# Antibody Fv design against an OmpR/PhoB-type domain

The target is an OmpR/PhoB-type domain-containing protein from Actinomycetota, and the sequence used may be a single domain of it. The site is a mixed surface of helices, strands and connecting loops. Because the structures are modeled rather than measured, every effect on binding should be read as a prediction.

Target sequence: MIVGEHKKMSSTTSGLSPQEHAVYSVLETHKGRVVSRYNLVREAQLTELSDRRCDALISAIRGHLGSDRIVTVRRRGWMLTD

Starting Fv: VH: EVQLVQSGPELKKPGASVKVSCKASGYTFTEYLLNWVRQAPGQGLEWMGWIIVILGEPTYADDFKGRFVFSLDTSVSTAYLQISSLKAEDTAVYYCERGLKFDNWGQGTLVTVSS VL: DIQVTQSPSSLSASVGDRVTITCITSTDVGNSLNWYQQKPGKVPKLLISGATTLQPGVPSRFSGSGSGTDFTLTISSLQPEDVATYYCLQLRSKQLTFGQGTKVEIK

Computed backbone of the complex, before any changes:
């Protein structure tokens, strides 16, 4: 196996699945801006993702980063603040 | 075109208060957070904090907790910075800025505090 | 708070010279560091985002490198229009920090 971790992944994204990393990358691209669920899945190229699965990816990213880094904006989407 | 248009220059005495406005246009105001940044004459940039517009939730840099208050009037797409008990060292240009790329700045507002 | 130390505070170089500016952070910020150019009387302009990503419209003589705690902005061949003050900004935490700035002048 590629033993352990990839050196070029930052400590921020280490341990995220490929889908979680794709979602995080979209949020990071739009840091400080609210990103809708529609735009999030479209830009992450996960357009067949269910709403429930998208929410699960966000929850997993929150668990990895700490809950205070992603702001949930009810009925609008999410914002990465840091 | 995204624009952040700030209120004009202010000349104040120590102990007074000032309120700087930042009117946004060209985008949905609640979609982004807004930063406030200070630059004293001839000095570097200082991040003062941000306000998450849709929540009305400010975060202040540690050095700016106290006399500095961020507020909003979303009905006119305007953010405000209020500074109370002004000191001479508050003399600076104050910028509002949209988002965390720091690529959409207001033109700046010079606040001069002198006796 | 994350401290950012930018160096040098000023420099003078000739047109065509390679110029390097460094920022060192007190803790690991990953790639969450941007570079800005500010000309006198103007607002700052974003040059490099995410440590290395050149922004549209920025001349290719500008480049950014580094990750973690050590970051460099390079101007491969200094031009007269590059006279400005340059700043880095760390964006890793809720307490954002600009470097102190580097004034770049032509000899």
């Amino acid at each position: 196996m590629i033993v352990g971790e990839h050196k070029k992944m930052s400590s921020t994204t280490s341990g995220l699945s490929p889908q979680e990393h794709a979602v995080y990358s979209v949020l990071e691209t739009h840091k400080g801006r609210v990103v809708s669920r529609y735009n999030l899945v479209r830009e992450a190229q996960l357009t067949e993702l269910s709403d429930r699965r998208c929410d699960a990816l966000i929850s997993a990213i929150r668990g990895h980063l700490g809950s205070d880094r992603i702001v949930t904006v009810r009925r609008r989407g999410w914002m990465l603040t840091d | 075109e995204v624009q952040l248009v700030q209120s004009g220059p202010e000349l104040k005495k120590p102990g007074a208060s000032v309120k700087v406005s930042c009117k946004a246009s060209g985008y949905t105001f609640t979609e982004y957070l807004l930063n406030w940044v200070r630059q004293a004459p001839g000095q570097g940039l200082e991040w003062m904090g941000w306000i998450i517009v849709i929540l009305g939730e400010p975060t202040y840099a540690d050095d700016f907790k106290g006399r500095f208050v961020f507020s909003l009037d979303t009905s006119v797409s305007t953010a405000y910075l209020q500074i109370s008990s002004l000191k001479a060292e508050d003399t600076a240009v104050y910028y509002c800025e949209r988002g965390l790329k720091f690529d959409n700045w207001g033109q700046g507002t010079l606040v001069t505090v002198s006796s | 708070d994350i401290q950012v130390t930018q160096s040098p505070s000023s420099l003078s170089a000739s047109v065509g010279d390679r110029v390097t500016i460094t920022c060192i952070t007190s803790t690991d910020v990953g790639n969450s560091l941007n570079w800005y150019q500010q000309k006198p009387g103007k607002v700052p302009k974003l040059l490099i985002s995410g440590a290395t990503t050149l922004q549209p419209g920025v001349p290719s003589r500008f480049s950014g490198s580094g990750s973690g705690t050590d970051f460099t902005l390079t101007i491969s061949s200094l031009q007269p229009e590059d006279v400005a003050t340059y700043y880095c900004l760390q964006l890793r935490s809720k307490q954002l920090t600009f470097g102190q700035g580097t004034k770049v002048e032509i000899k």

Numbering is sequential along each chain. Residues marked heavy or light belong to the antibody, and all others to the target. The parent is the best design so far, initially the starting Fv.

Round 1. Heavy L100M and light L91Q alter CDR-H3 and CDR-L3 of the starting Fv, which has no reliable pose from which to read contacts. The predicted effect on binding is favorable, and the variant becomes the parent. Heavy Met100 packs against Lys31 and Gly32, while light Gln91 grazes Lys31 and Asp82. Flexible methionine may suit this loop, although the two contributions cannot be separated.

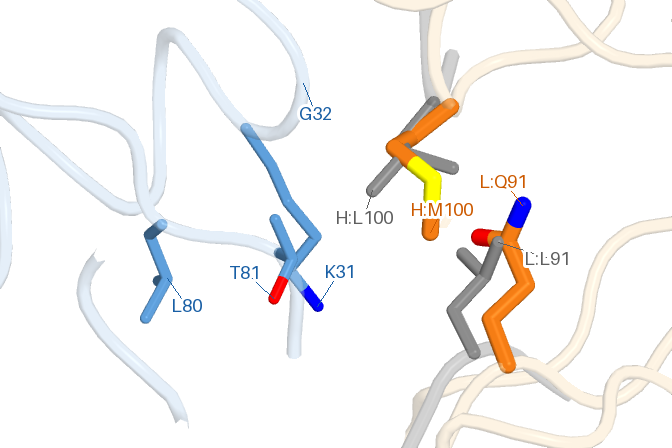
Heavy L100M and light L91Q near Lys31, Gly32, Leu80 and Thr81, with old side chains gray, new ones orange and target residues blue. The close-ups each come from a single predicted structure, whose polar contacts are dashed; the discussion ignores those that don't recur across predictions.

Round 2. Heavy W50T removes a CDR-H2 ring that rests on Thr81, and light R92T removes a CDR-L3 positive charge close to Arg69. Introducing both is predicted to lower binding sharply, so the parent stays. No reliable pose remains. Any relief of charge repulsion may be outweighed by lost packing.

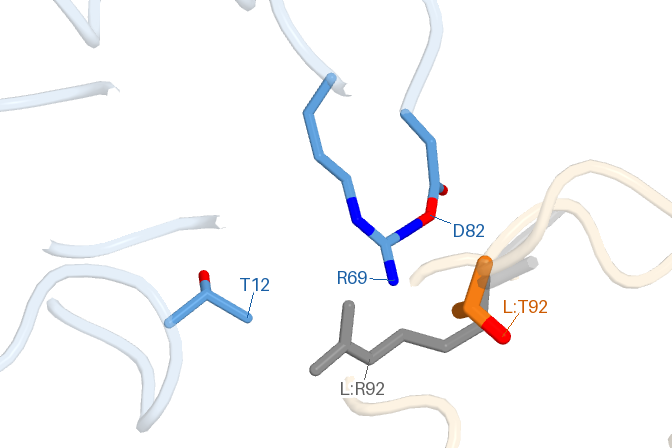
Light R92T superposed on the parent's pose, with Thr12, Arg69 and Asp82.

Round 3. Heavy M100R replaces the methionine lying against Lys31 and Gly32. Once it is made, the Fv is expected to grip the target far more loosely than the parent, which is retained. The model finds no convincing placement, plausibly because arginine brings a bulky positive group up to Lys31.

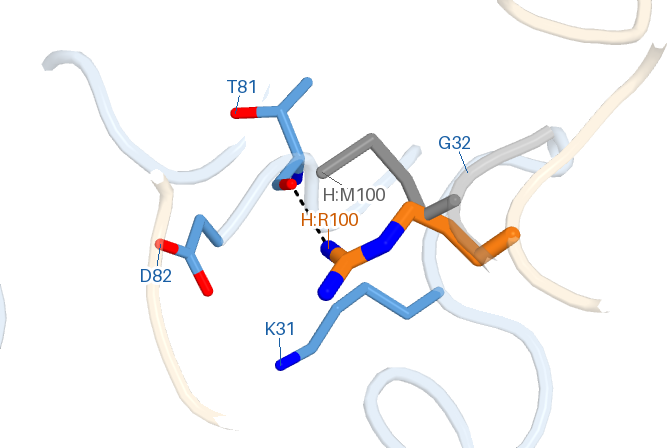
Heavy M100R with Lys31, Gly32, Thr81 and Asp82.

Round 4. Heavy E31L is paired with light S93T. Heavy Glu31, in CDR-H1, packs and forms a salt bridge with Arg33 and shares a backbone hydrogen bond with Val34; light Ser93 only brushes Asp82. The computed effect is detrimental, and the pair is dropped. The pose becomes uncertain. Leucine cannot form the salt bridge, a likely cause, though the threonine may contribute.

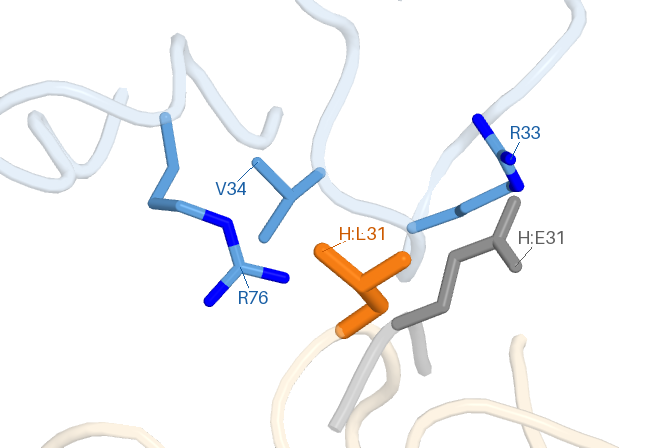
Heavy E31L with Arg33, Val34 and Arg76.

Round 5. Heavy L33G removes a CDR-H1 side chain that packs on Gly32, at a position whose backbone also hydrogen-bonds to that residue. The mutation is predicted to lower binding greatly and is discarded. No dependable pose survives. Glycine could still make the backbone bond, so lost packing or added loop flexibility is the likelier explanation.

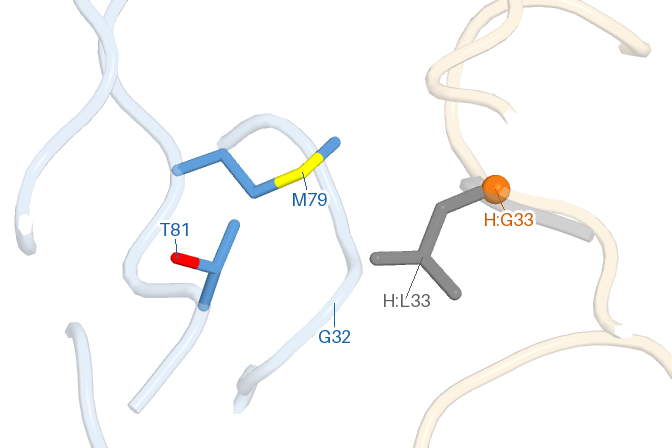
Heavy L33G superposed on the parent's pose, with Gly32, Met79 and Thr81.

Round 6. Heavy I54M changes a CDR-H2 residue that packs on Val73. With it, the Fv is expected to grip about as tightly as the parent, which stays. Heavy Met54 reaches both Val73 and Arg76, and heavy Ile52 now meets Val71. The position appears to tolerate a longer nonpolar chain, but the extra contacts bring no clear gain.

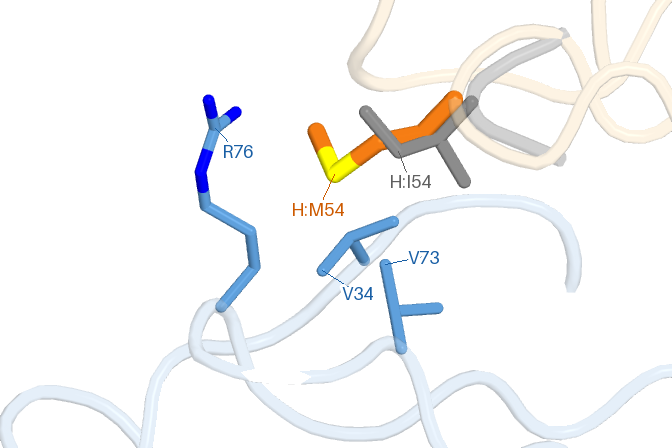
Heavy I54M with Val34, Val73 and Arg76.

Round 7. Heavy T30W and light G30D alter CDR-H1 and CDR-L1. Heavy Thr30 skims Val34 and Arg76, and light Gly30 has no consistent contact. The predicted effect is favorable, and both are carried forward. Heavy Trp30 packs on Val34 and Arg76, while light Asp30 hydrogen-bonds to Ser10 and Thr12, including the Thr12 backbone. A broad ring suits valine and arginine, and a carboxylate suits hydroxyl groups, so either mutation may help.

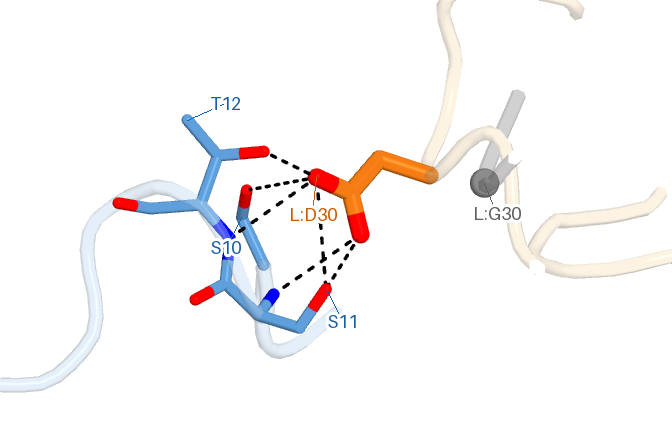
Light G30D with Ser10, Ser11 and Thr12.

Round 8. In light S32E/R92K, the outgoing CDR-L1 serine lightly contacts Lys31, and the outgoing arginine hydrogen-bonds to Thr12 while lying near Arg69. Introducing the pair lowers predicted binding, and the parent stands. Light Glu32 forms a salt bridge with Lys31 but approaches the like-charged Glu28. Light Lys92 keeps the Thr12 bond, while light Asp30 loses its bond to Ser10. That loss and the repulsion may outweigh the new bridge.

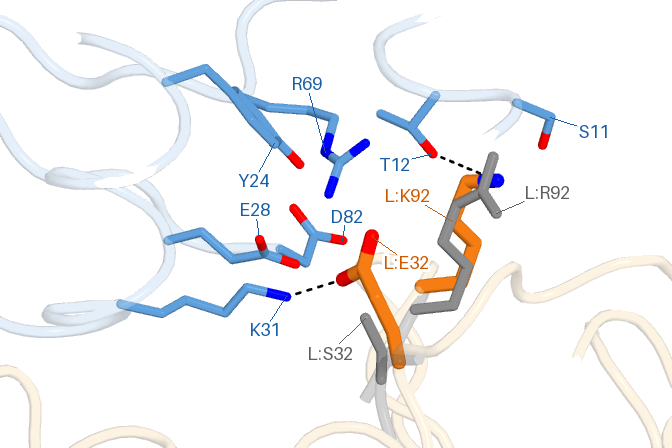
Light S32E/R92K with Thr12, Glu28, Lys31 and Arg69.

Round 9. Light R92D/S93H reverses the charge beside Thr12 and Arg69 and enlarges the serine that brushes Asp82. The resulting Fv is expected to hold the target much more loosely, and it is set aside. It has no reliable pose. Aspartate might seem to complement Arg69, but it may be too short to stand in for arginine, or the histidine may fit poorly.

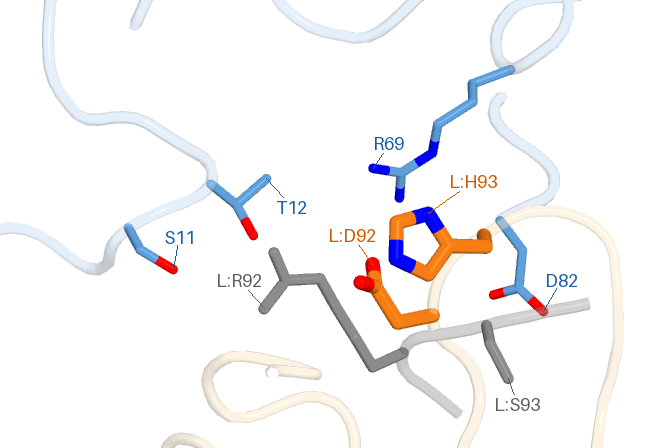
Light R92D/S93H with Ser11, Thr12, Arg69 and Asp82.

Round 10. Light S32Y places an aromatic ring where serine makes only glancing contact with Lys31. The modeled effect on binding is detrimental, so the serine stays. Light Tyr32 hydrogen-bonds to Tyr24 and Glu28 and packs on Glu28. These added contacts do not explain the decline.

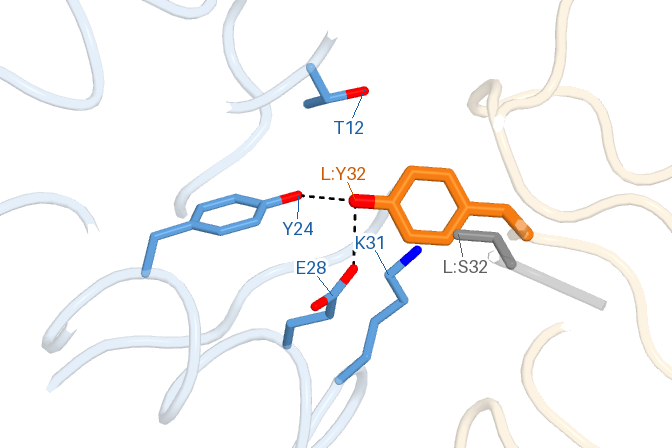
Light S32Y with Thr12, Tyr24, Glu28 and Lys31.

Round 11. Heavy L33R and light R92K replace the leucine on Gly32 and the arginine bonded to Thr12. Together they are predicted to lower binding steeply, and neither is kept. The Fv cannot be placed with confidence. Light R92K was compatible with a pose in round 8, which suggests that a long, charged residue at heavy position 33 is the larger problem.

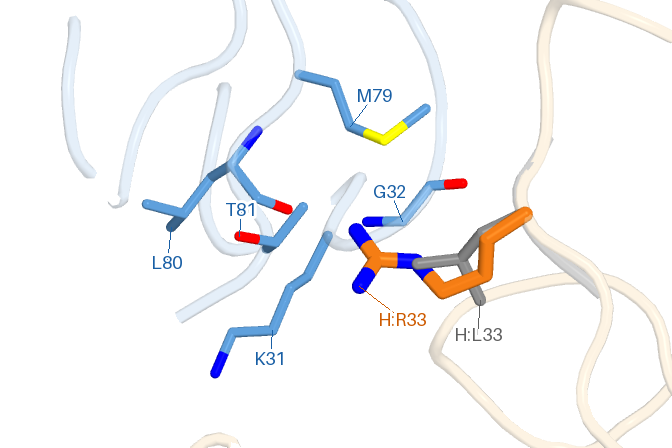
Heavy L33R superposed on the parent's pose, with Lys31, Gly32, Met79 and Thr81.

Round 12. Heavy Y32F accompanies light R92W. Heavy Tyr32, in CDR-H1, packs on and hydrogen-bonds to Arg33, and light Arg92 bonds to Thr12. Once both are made, the expected grip is far looser than that of the parent, which remains. The pose is again unresolved. Phenylalanine lacks the hydrogen-bonding hydroxyl and tryptophan is rigid and bulky, so either could be responsible.

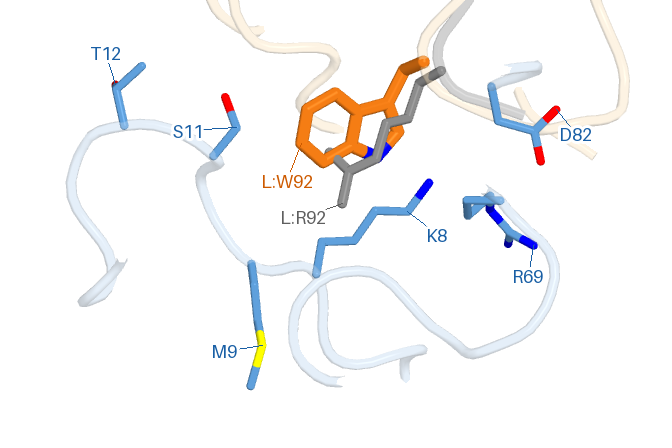
Light R92W with Ser11, Thr12, Arg69 and Asp82.

Round 13. Light S93N changes the serine in marginal contact with Asp82. Its predicted effect is favorable, and it joins the parent. Light Asn93 is just as peripheral. Heavy Met100 gains packing on Thr81, but heavy Glu31 loses packing on Arg33, light Gln91 loses a backbone bond to Lys31, and light Lys94 loses a salt bridge with Asp68. The contacts do not account for the gain.

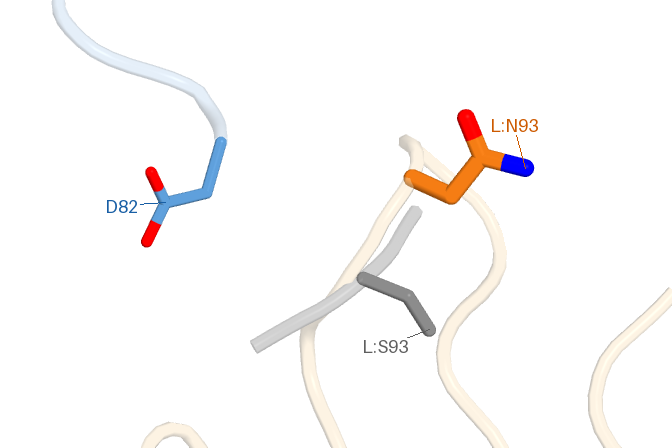
Light S93N with Asp82.

Round 14. Heavy L33W enlarges the residue on Gly32, and light K94R replaces a CDR-L3 lysine that packs on Asp68 and hydrogen-bonds to its backbone. Introducing them is predicted to lower binding substantially, and the parent is unchanged. No credible pose is found. Tryptophan may crowd the backbone pairing at Gly32, though the arginine is not tested separately.

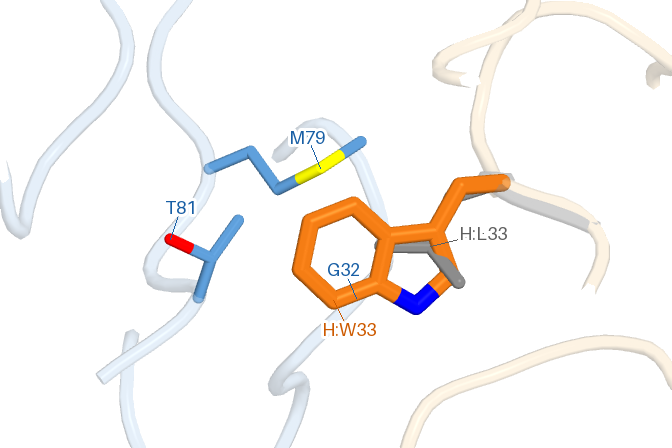
Heavy L33W superposed on the parent's pose, with Gly32, Met79 and Thr81.

Round 15. Heavy I54W and light S32K replace the isoleucine on Val73 and the serine grazing Lys31. The Fv is then expected to grip more tightly than the parent, and both mutations are adopted. Heavy Trp54 packs on Val73 and Arg76 and hydrogen-bonds to the Arg74 backbone, a bond methionine did not make. Light Lys32 forms a salt bridge with Glu28, complementing the charge that glutamate opposed. Heavy Ile52 meets Val71, light Gln91 regains its Lys31 bond and light Lys94 bonds to Thr81, which heavy Met100 leaves. Either mutation could underlie the gain.

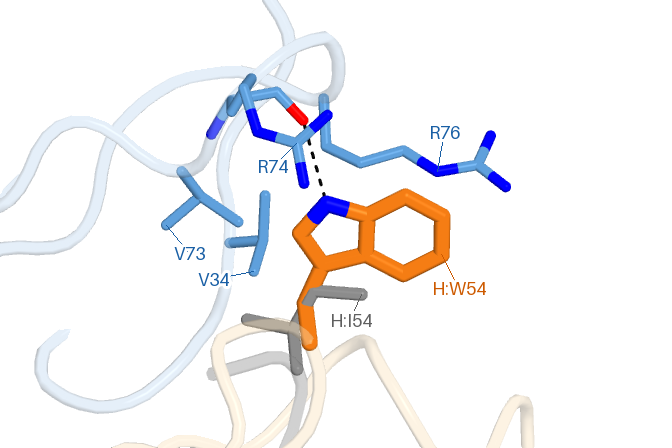
Heavy I54W with Val34, Val73, Arg74 and Arg76.

Round 16. Heavy E31N/L33Q replaces the glutamate bridged to Arg33 and the leucine now packed on Gly32 and Met79. The computed effect is strongly detrimental, and the parent is kept. The variant lacks a reliable pose, probably because neutral amides supply neither the charge nor the nonpolar surface.

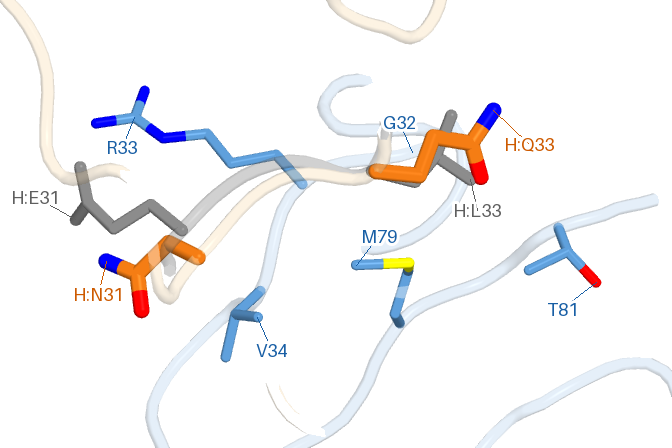
Heavy E31N/L33Q superposed on the parent's pose, with Gly32, Arg33, Val34 and Met79.

The best design overall comes from round 15 and carries heavy T30W/I54W/L100M and light G30D/S32K/L91Q/S93N. It has a confidently modeled interface and far better predicted binding than the starting Fv.

Final Fv: VH: EVQLVQSGPELKKPGASVKVSCKASGYTFWEYLLNWVRQAPGQGLEWMGWIIVWLGEPTYADDFKGRFVFSLDTSVSTAYLQISSLKAEDTAVYYCERGMKFDNWGQGTLVTVSS VL: DIQVTQSPSSLSASVGDRVTITCITSTDVDNKLNWYQQKPGKVPKLLISGATTLQPGVPSRFSGSGSGTDFTLTISSLQPEDVATYYCLQQRNKQLTFGQGTKVEIK

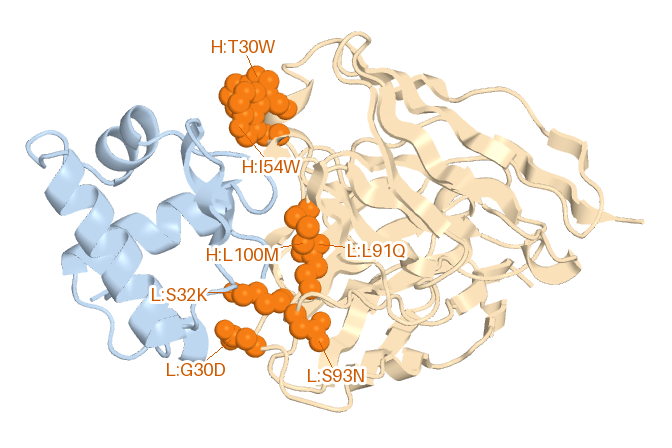
The final complex, with the target pale blue, the Fv pale orange and side chains that differ from the start as orange spheres.

The predictions favor an interface centered on the target segment from Lys31 to Val34. CDR-H1 pairs with its backbone and supplies an acid at heavy 31 and a tyrosine at heavy 32 for Arg33, plus a medium nonpolar leucine at heavy 33 for Gly32 and Met79. Heavy Met100 covers Lys31 and Gly32. Alongside, the best design uses tryptophans at heavy 30, 50 and 54 and heavy Ile52 to pack on Val34, Val71, Val73, Arg76 and Thr81.

On the light chain, the predictions favor polar partners: an acid at 30 for Ser10 and Thr12, a base at 32 for Glu28, amides at 91 and 93, and lysine at 94 for Asp68, Thr81 and Asp82. Many of these preferences rest on paired mutations.

The models argue against arginine at heavy 100, glutamate or tyrosine at light 32, removing the charge at heavy 31, and making heavy Leu33 smaller, bulkier or polar. Light Arg92 also appears worth keeping despite its proximity to Arg69, since every variant replacing it has lower predicted binding, although none replaces it alone.